# Varying an antibody Fv against an Actinomycetes carrier domain

A surface that mixes charged side chains with small, partly nonpolar ones poses a chemical problem. A binder has to compensate for the water it strips from the charges while also fitting closely against the rest. The site here, on a carrier domain-containing protein from Actinomycetes, sets arginines and glutamates among threonines, alanines and other residues of its helices and loops.

The structures and outcomes that follow are computed predictions, and none has been checked by experiment.

Target sequence: MTAAMSRDTAETTVRTALRGFAPESYLRAVSEDDSLRATLELDSIDYLTFIERLSAARGARIEEDDYPRLATIRSCVDFLTER

Starting Fv: VH: EVQLVQSGAEVKKPGASVKVSCKASGYSFSTSDFHWVRQAPGQGLEWIGYIPLLLGLTTYARKFQGRVTMTADTSTSTVYMELSSLRSEDTAVYYCAREPEELPGVIAYWGQGTLVTVSS VL: DVQVTQSPSSLSASVGDRVTITCRSSQSYPKPKFKNTASWYLHKPGKAPQLLIYETSKLASGVPDRFSGSGSGTDFTLTISSLQPEDFATYYCQQEYMDPYTFGQGTKVEIK

A model of the two together, with the target as the first chain:
Amino acid sequence: MTAAMSRDTAETTVRTALRGFAPESYLRAVSEDDSLRATLELDSIDYLTFIERLSAARGARIEEDDYPRLATIRSCVDFLTER
Amino acid sequence: EVQLVQSGAEVKKPGASVKVSCKASGYSFSTSDFHWVRQAPGQGLEWIGYIPLLLGLTTYARKFQGRVTMTADTSTSTVYMELSSLRSEDTAVYYCAREPEELPGVIAYWGQGTLVTVSS
Amino acid sequence: DVQVTQSPSSLSASVGDRVTITCRSSQSYPKPKFKNTASWYLHKPGKAPQLLIYETSKLASGVPDRFSGSGSGTDFTLTISSLQPEDFATYYCQQEYMDPYTFGQGTKVEIK
């Protein structure tokens, strides 16, 4: 779904895209401003997998120049809710 | 109030397929995550898999890989589980279940169950 | 595949007894920082399962405080401090890790 995504749907999308990288209890405890890579100990492959999941959710490729914007749940939500 | 209402009992022959439906009511269908769990007679609960509707990152238990397909229809607020190549040991009550929106990974809401009988 | 084993498989008890059920998985979570948690379910014939405990020790909504959960790593415990007539059921644990929703084989709690 590439049309305008609500912030609630975007947050759910981001949290769903993180499933499998840590137990659900740890994923639930991630704050919007926590570094995803540091908090969840994502290596480069894990992080690229996460980005690929976000790309699928938005229906469009995420360019490497945008990766620095995808560091926290909040910034991912901001990114997904842009047109 | 969250409710999950499943389709009725089915009788199938070995080698056939079955598709069980689970109609959800309440809020947030399209952002919900649904599980399927079964219980064969005299046995315990067995997790089959889940489908997060938002991303479709469906995950199946290894035992069911290749035989199970989980899908959803947002227009009818219904999730489905299809199990193919049925065997007599697939006779069981099949439950759909749903995670609360605020507690991902917690399987809190359950359907009434659907008996599937596989007999020769 | 990960196996989750409950102990005992069944027990007989009287109203008022303290009951303890254990749950052990064959594997721990692959990353050492992260620990498994366990959920516990009550299941009676002809009814849907009922969530009792999530995140090892948190009571689900409407669950009486005679139920408690504890544990860490691969070993978890459900305790019923004073068994009530409605507590005769089969109990299942479920642990989170790589196959995130594996149930134990169940523990049947029967009236003595």

Residues are numbered sequentially along each chain, without a standard antibody scheme. Each variant adds one mutation to the template, meaning the best design so far, and is compared with it.

## Light-chain Y54→F

Light-chain Y54→F is probably indistinguishable from the template in binding. Neither tyrosine nor phenylalanine makes a lasting contact with the target from this framework position, so the hydroxyl appears to have no role at the interface. The template keeps tyrosine.

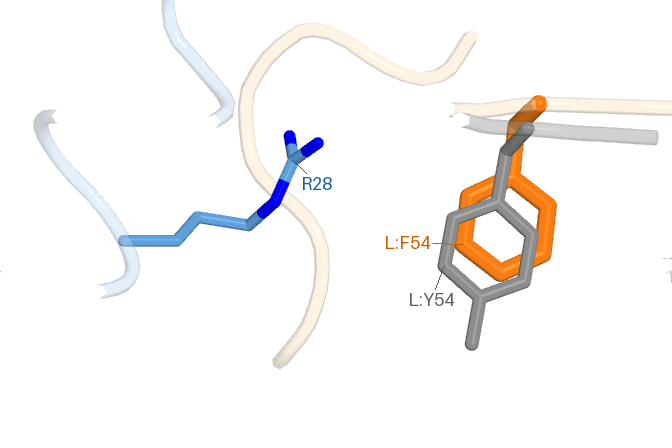
Light-chain Y54→F is shown with target R28, with the old side chain in gray, the new one in orange and the target in blue. Here and below, any dashes link polar atoms that lie close in one sampled model; a bond that most other predictions lack is treated as absent in the text.

## Heavy-chain L54→Y

Should heavy-chain L54→Y be adopted, the target is expected to be held more weakly. In CDR-H2, leucine rests against T12 and T13 on a target helix. Tyrosine keeps T13 and reaches target A57 but gives up T12, while neighboring heavy-chain L55 loses target A17. The long ring seems to unsettle the local fit, and leucine stays.

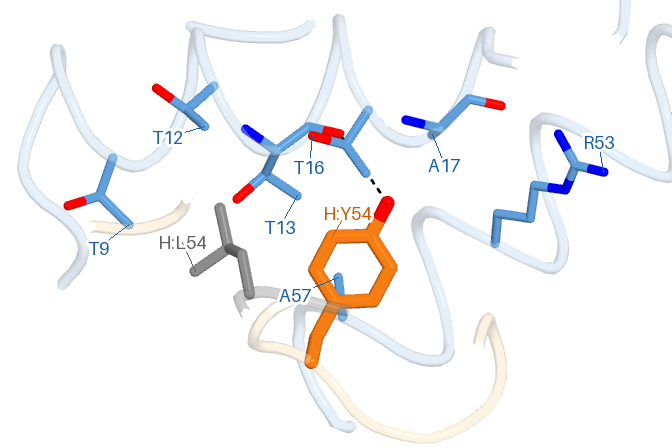
Heavy-chain L54→Y is shown with target T9, T12, T13, T16, A17, R53 and A57.

## Light-chain E55→Q

Our model suggests that light-chain E55→Q severely hinders recognition of the target. This CDR-L2 glutamate lies against target S25 and R28 and forms a salt bridge with the arginine. The variant cannot be placed reliably on the target, so its contacts are unknown. Because glutamine has nearly the same shape, the missing charge is the likely cause. Glutamate is retained.

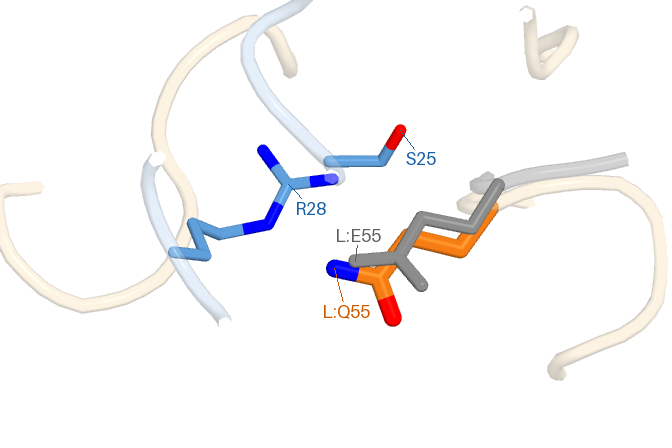
Light-chain E55→Q is laid onto the template's pose beside target S25 and R28.

## Light-chain F34→G

Against the target, the light-chain F34→G variant is predicted to perform far worse than the template. The CDR-L1 phenylalanine nestles among target A22, P23, Y26 and L40, a largely nonpolar patch. With glycine, no trustworthy bound arrangement emerges. Removing the ring presumably costs buried surface and may also loosen the loop, so the template keeps phenylalanine.

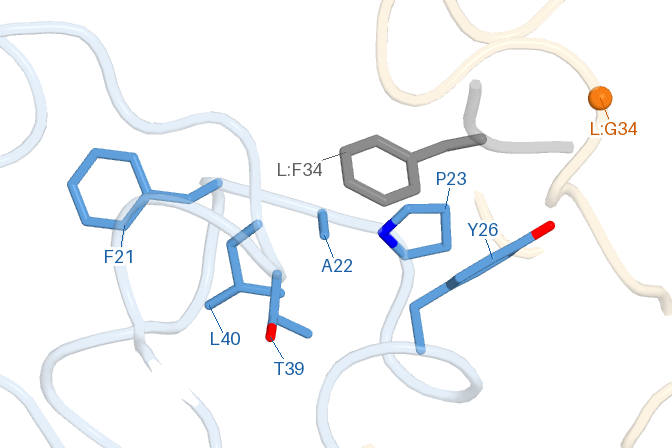
Light-chain F34→G is overlaid on the template's pose with target F21, A22, P23, Y26, T39 and L40.

## Heavy-chain L54→I

Versus the template, the heavy-chain L54→I variant is probably the stronger binder. Isoleucine preserves leucine's contacts with target T12 and T13 and adds T16, which heavy-chain L57 now also touches. The two side chains are isomers, so the gain plausibly comes from shape: branching nearer the backbone may suit this threonine-lined helix. The mutation joins the template.

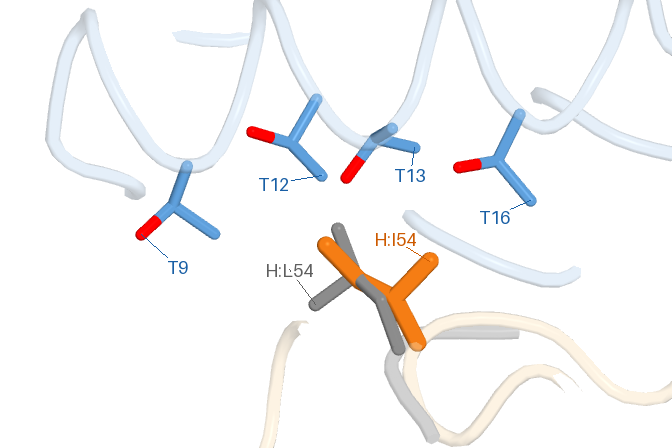
Heavy-chain L54→I is shown with target T9, T12, T13 and T16.

## Heavy-chain L55→F

Heavy-chain L55→F probably gives a looser complex than the template. Leucine at this CDR-H2 position meets target T16, A17 and A57. Phenylalanine keeps these and adds target R53, but heavy-chain L57 loses its contact with T16. The ring may crowd its neighbors, showing that a residue can touch more of the target without fitting better. Leucine remains.

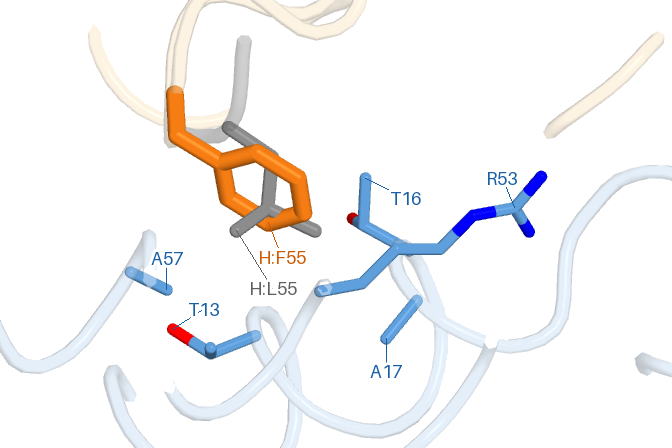
Heavy-chain L55→F appears among target T13, T16, A17, R53 and A57.

## Heavy-chain D33→N

With heavy-chain D33→N in place, the target is predicted to be held more tightly. The CDR-H1 aspartate forms a salt bridge with target R19, whereas asparagine only grazes it, so the contacts do not explain the gain. One possibility is that heavy-chain E99 already balances this arginine, and another carboxylate costs more to dehydrate than it returns. Asparagine is carried forward.

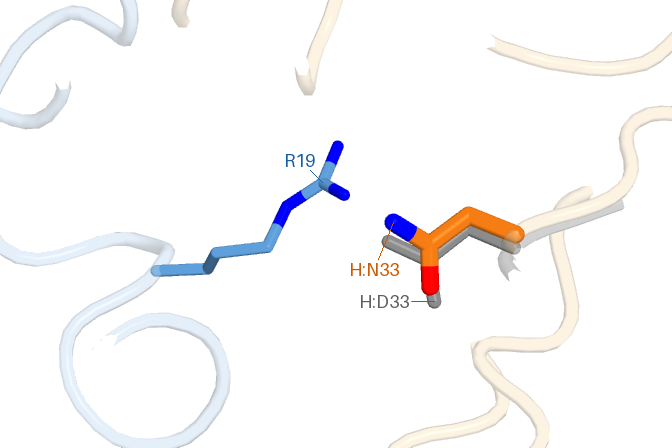
Heavy-chain D33→N is shown beside target R19.

## Light-chain P100→L

Our model suggests that light-chain P100→L enhances recognition of the target. Neither residue at this CDR-L3 position touches the target consistently, but contacts shift elsewhere. Heavy-chain Y50 gains a hydrogen bond to target R19, and light-chain K31 and K33 settle against target E41 and Y26, respectively.

In exchange, light-chain K35 loses its backbone hydrogen bond to target Y26. Packing also lapses between heavy-chain L57 and target T16, and between light-chain E55 and target R28. Proline restricts the backbone, so replacing it may let the interface reseat, though the cause is uncertain. Leucine enters the template.

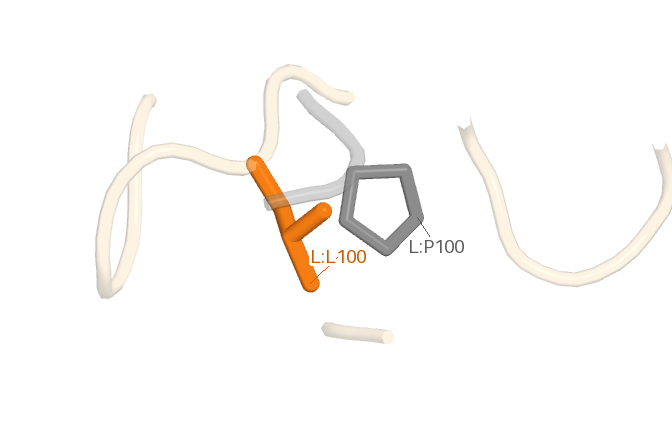
Light-chain P100→L is shown with no target residue close enough to be drawn.

## Heavy-chain Y50→F

The heavy-chain Y50→F variant is expected to perform on par with the template. Both rings lie against target R19 from CDR-H2, but phenylalanine lacks the hydrogen bond. Elsewhere, heavy-chain L57 regains target T16, light-chain D99 loses target G20, and light-chain E96 nears the like charge of target E24. The ring appears to suffice without its hydroxyl, but with no gain, tyrosine stays.

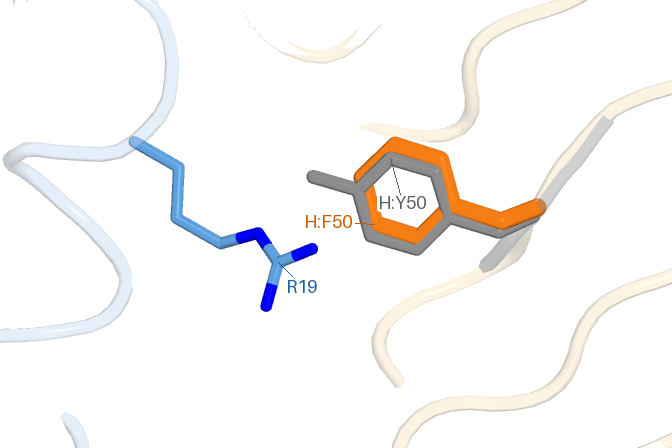
Heavy-chain Y50→F is shown next to target R19.

## Heavy-chain L57→W

Versus the template, the heavy-chain L57→W variant is probably an equally good binder. Leucine and tryptophan both rest on target R53 from CDR-H2. The much larger indole finds no new partner, which suggests there is room here but little reward for filling it. The template is unchanged.

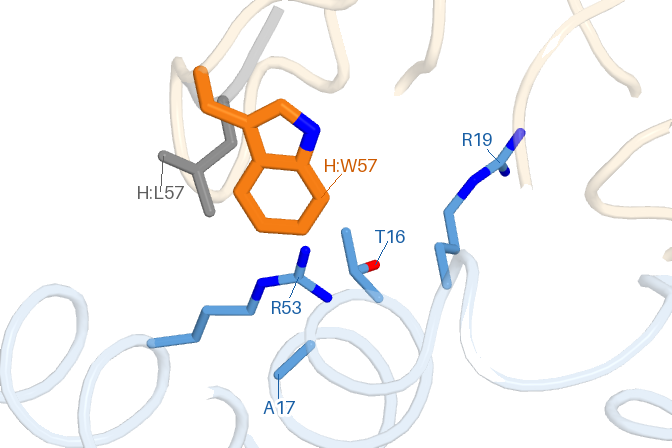
Heavy-chain L57→W appears with target T16, A17, R19 and R53.

## Light-chain D99→E

Light-chain D99→E probably makes no discernible difference to binding. In the current template, this CDR-L3 aspartate touches target R19 and G20, forms a salt bridge with R19, and sits near the negative charge of target E24. The longer glutamate keeps the packing but loses both the bridge and the close approach to E24, while light-chain E96 draws near that target residue. Favorable and unfavorable changes may cancel, and aspartate is kept.

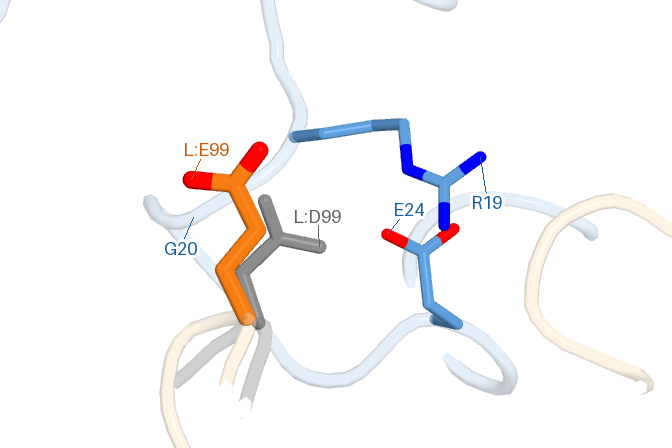
Light-chain D99→E is shown with target R19, G20 and E24.

## Heavy-chain L57→F

Should heavy-chain L57→F be adopted, the target is expected to be held about as tightly. Phenylalanine maintains leucine's contact with target R53 and extends to T16. Together with the tryptophan variant, this suggests that the position accepts several large hydrophobic shapes without a clear preference. Leucine stays.

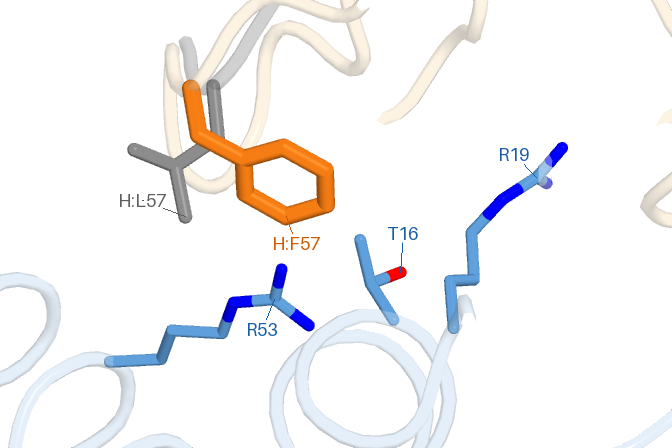
Heavy-chain L57→F appears with target T16, R19 and R53.

## Light-chain Y101→W

Our model suggests that light-chain Y101→W leaves recognition of the target essentially unaffected. The CDR-L3 tyrosine hydrogen-bonds to target R19, whereas tryptophan only brushes R19 and E24. Light-chain E55 recovers its packing against target R28, and light-chain E96 approaches the like charge of target E24. The hydrogen bond seems either minor or compensated, and the template retains tyrosine.

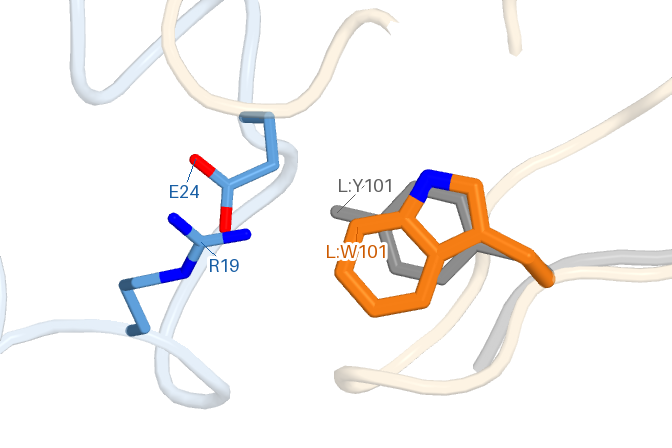
Light-chain Y101→W is shown beside target R19 and E24.

## Heavy-chain L55→V

Against the target, the heavy-chain L55→V variant is predicted to match the template. Valine keeps target T16 and A17 and trades A57 for T13 and R53. Set beside the phenylalanine result, this implies that the position accommodates a smaller aliphatic side chain more readily than that aromatic ring. Leucine is retained.

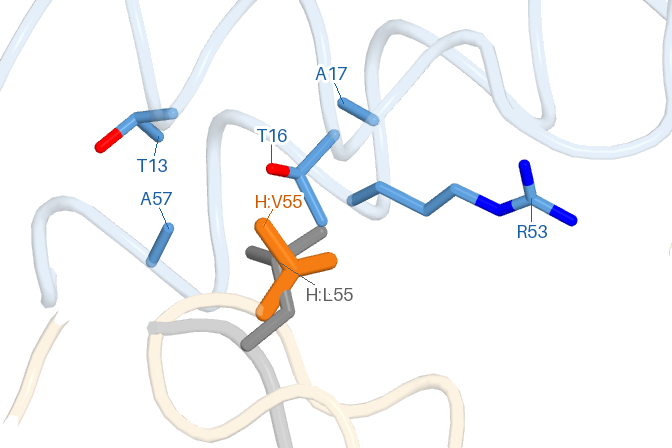
Heavy-chain L55→V appears among target T13, T16, A17, R53 and A57.

## Heavy-chain G105→Q

Versus the template, the heavy-chain G105→Q variant is probably the weaker binder. This CDR-H3 glycine only skims target R19, E24 and R28, while glutamine presses against R19 and E24. Light-chain Y29 gains target A22, light-chain D99 withdraws from target G20 and E24, and light-chain E96 comes near the charge of E24 instead.

Glutamine may crowd this charged region, or the loop may need a backbone shape that glycine adopts more easily. The contacts do not settle which, and glycine stays.

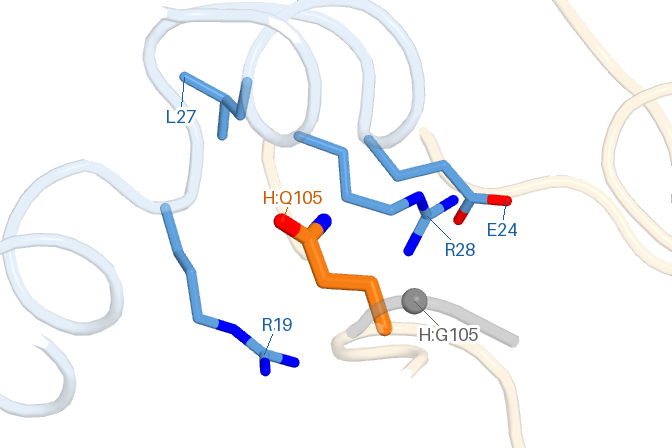
Heavy-chain G105→Q is shown with target R19, E24, L27 and R28.

## Light-chain Y29→W

Light-chain Y29→W is probably indistinguishable from the template in affinity. The CDR-L1 tyrosine lies against target P23, and tryptophan covers A22 as well. Aromatic faces pair well with proline, and either ring may already supply most of what this spot offers. The mutation is not carried forward.

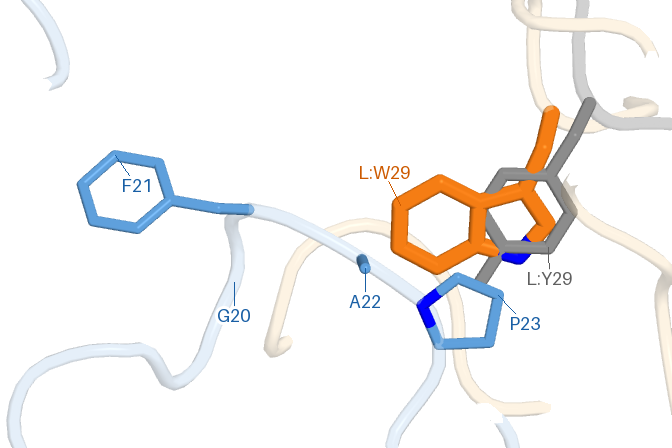
Light-chain Y29→W appears with target G20, F21, A22 and P23.

## Light-chain M98→L

With light-chain M98→L in place, the target is predicted to be held equally tightly. Methionine and leucine each make only glancing contact with target G20 from CDR-L3, so exchanging these similar nonpolar residues likely alters little. Methionine remains.

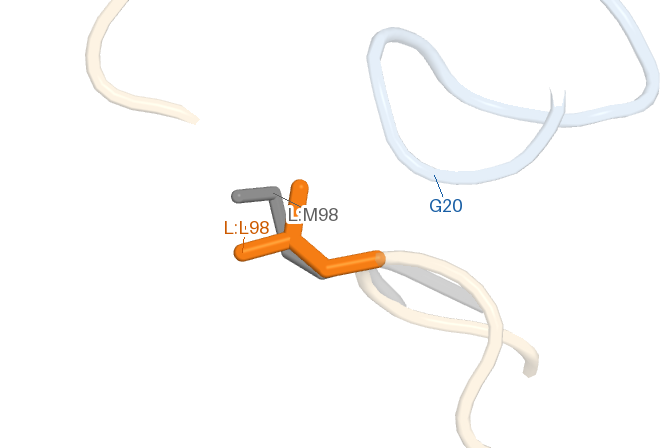
Light-chain M98→L is shown near target G20.

## The final template

The best design of the series carries heavy-chain D33→N/L54→I and light-chain P100→L. It is predicted to bind far better than the starting Fv, and its interface is modeled with confidence.

Final Fv: VH: EVQLVQSGAEVKKPGASVKVSCKASGYSFSTSNFHWVRQAPGQGLEWIGYIPLILGLTTYARKFQGRVTMTADTSTSTVYMELSSLRSEDTAVYYCAREPEELPGVIAYWGQGTLVTVSS VL: DVQVTQSPSSLSASVGDRVTITCRSSQSYPKPKFKNTASWYLHKPGKAPQLLIYETSKLASGVPDRFSGSGSGTDFTLTISSLQPEDFATYYCQQEYMDLYTFGQGTKVEIK

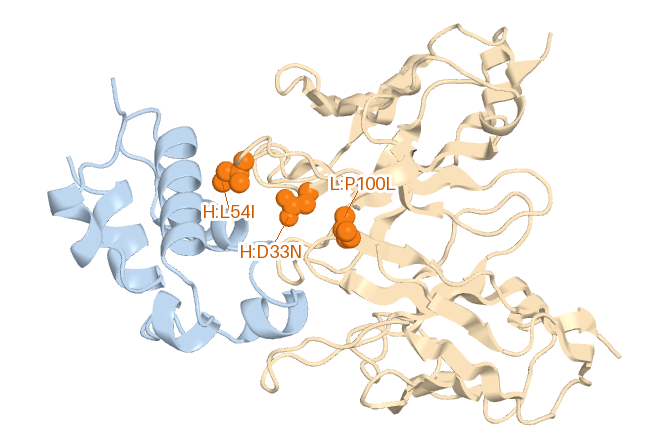
The final complex is shown with the target in pale blue, the binder in pale orange and the side chains of heavy-chain D33→N/L54→I and light-chain P100→L as orange spheres.

## What this target wants from a binder

The predictions most strongly favor keeping two light-chain anchors: the aromatic F34 against target A22, P23, Y26 and L40, and the acidic E55 opposite target R28. Removing that ring or neutralizing that charge brings the largest predicted losses.

Along the target helix bearing T12, T13 and T16, they favor branched aliphatic side chains, with isoleucine at heavy-chain 54 and leucine or valine at 55. Tyrosine at the former and phenylalanine at the latter are best avoided, whereas heavy-chain 57 tolerates large rings against target R53.

Around target R19, the favored design has salt bridges from heavy-chain E99 and light-chain D99, but a neutral asparagine at heavy-chain 33. The hydrogen bonds from heavy-chain Y50 and light-chain Y101 each appear dispensable when another aromatic residue takes the position. In the CDR3 loops, the predictions prefer glycine to glutamine at heavy-chain 105, and leucine to proline at light-chain 100, where the effect seems indirect. They give no support to adding bulk simply to touch more of the target.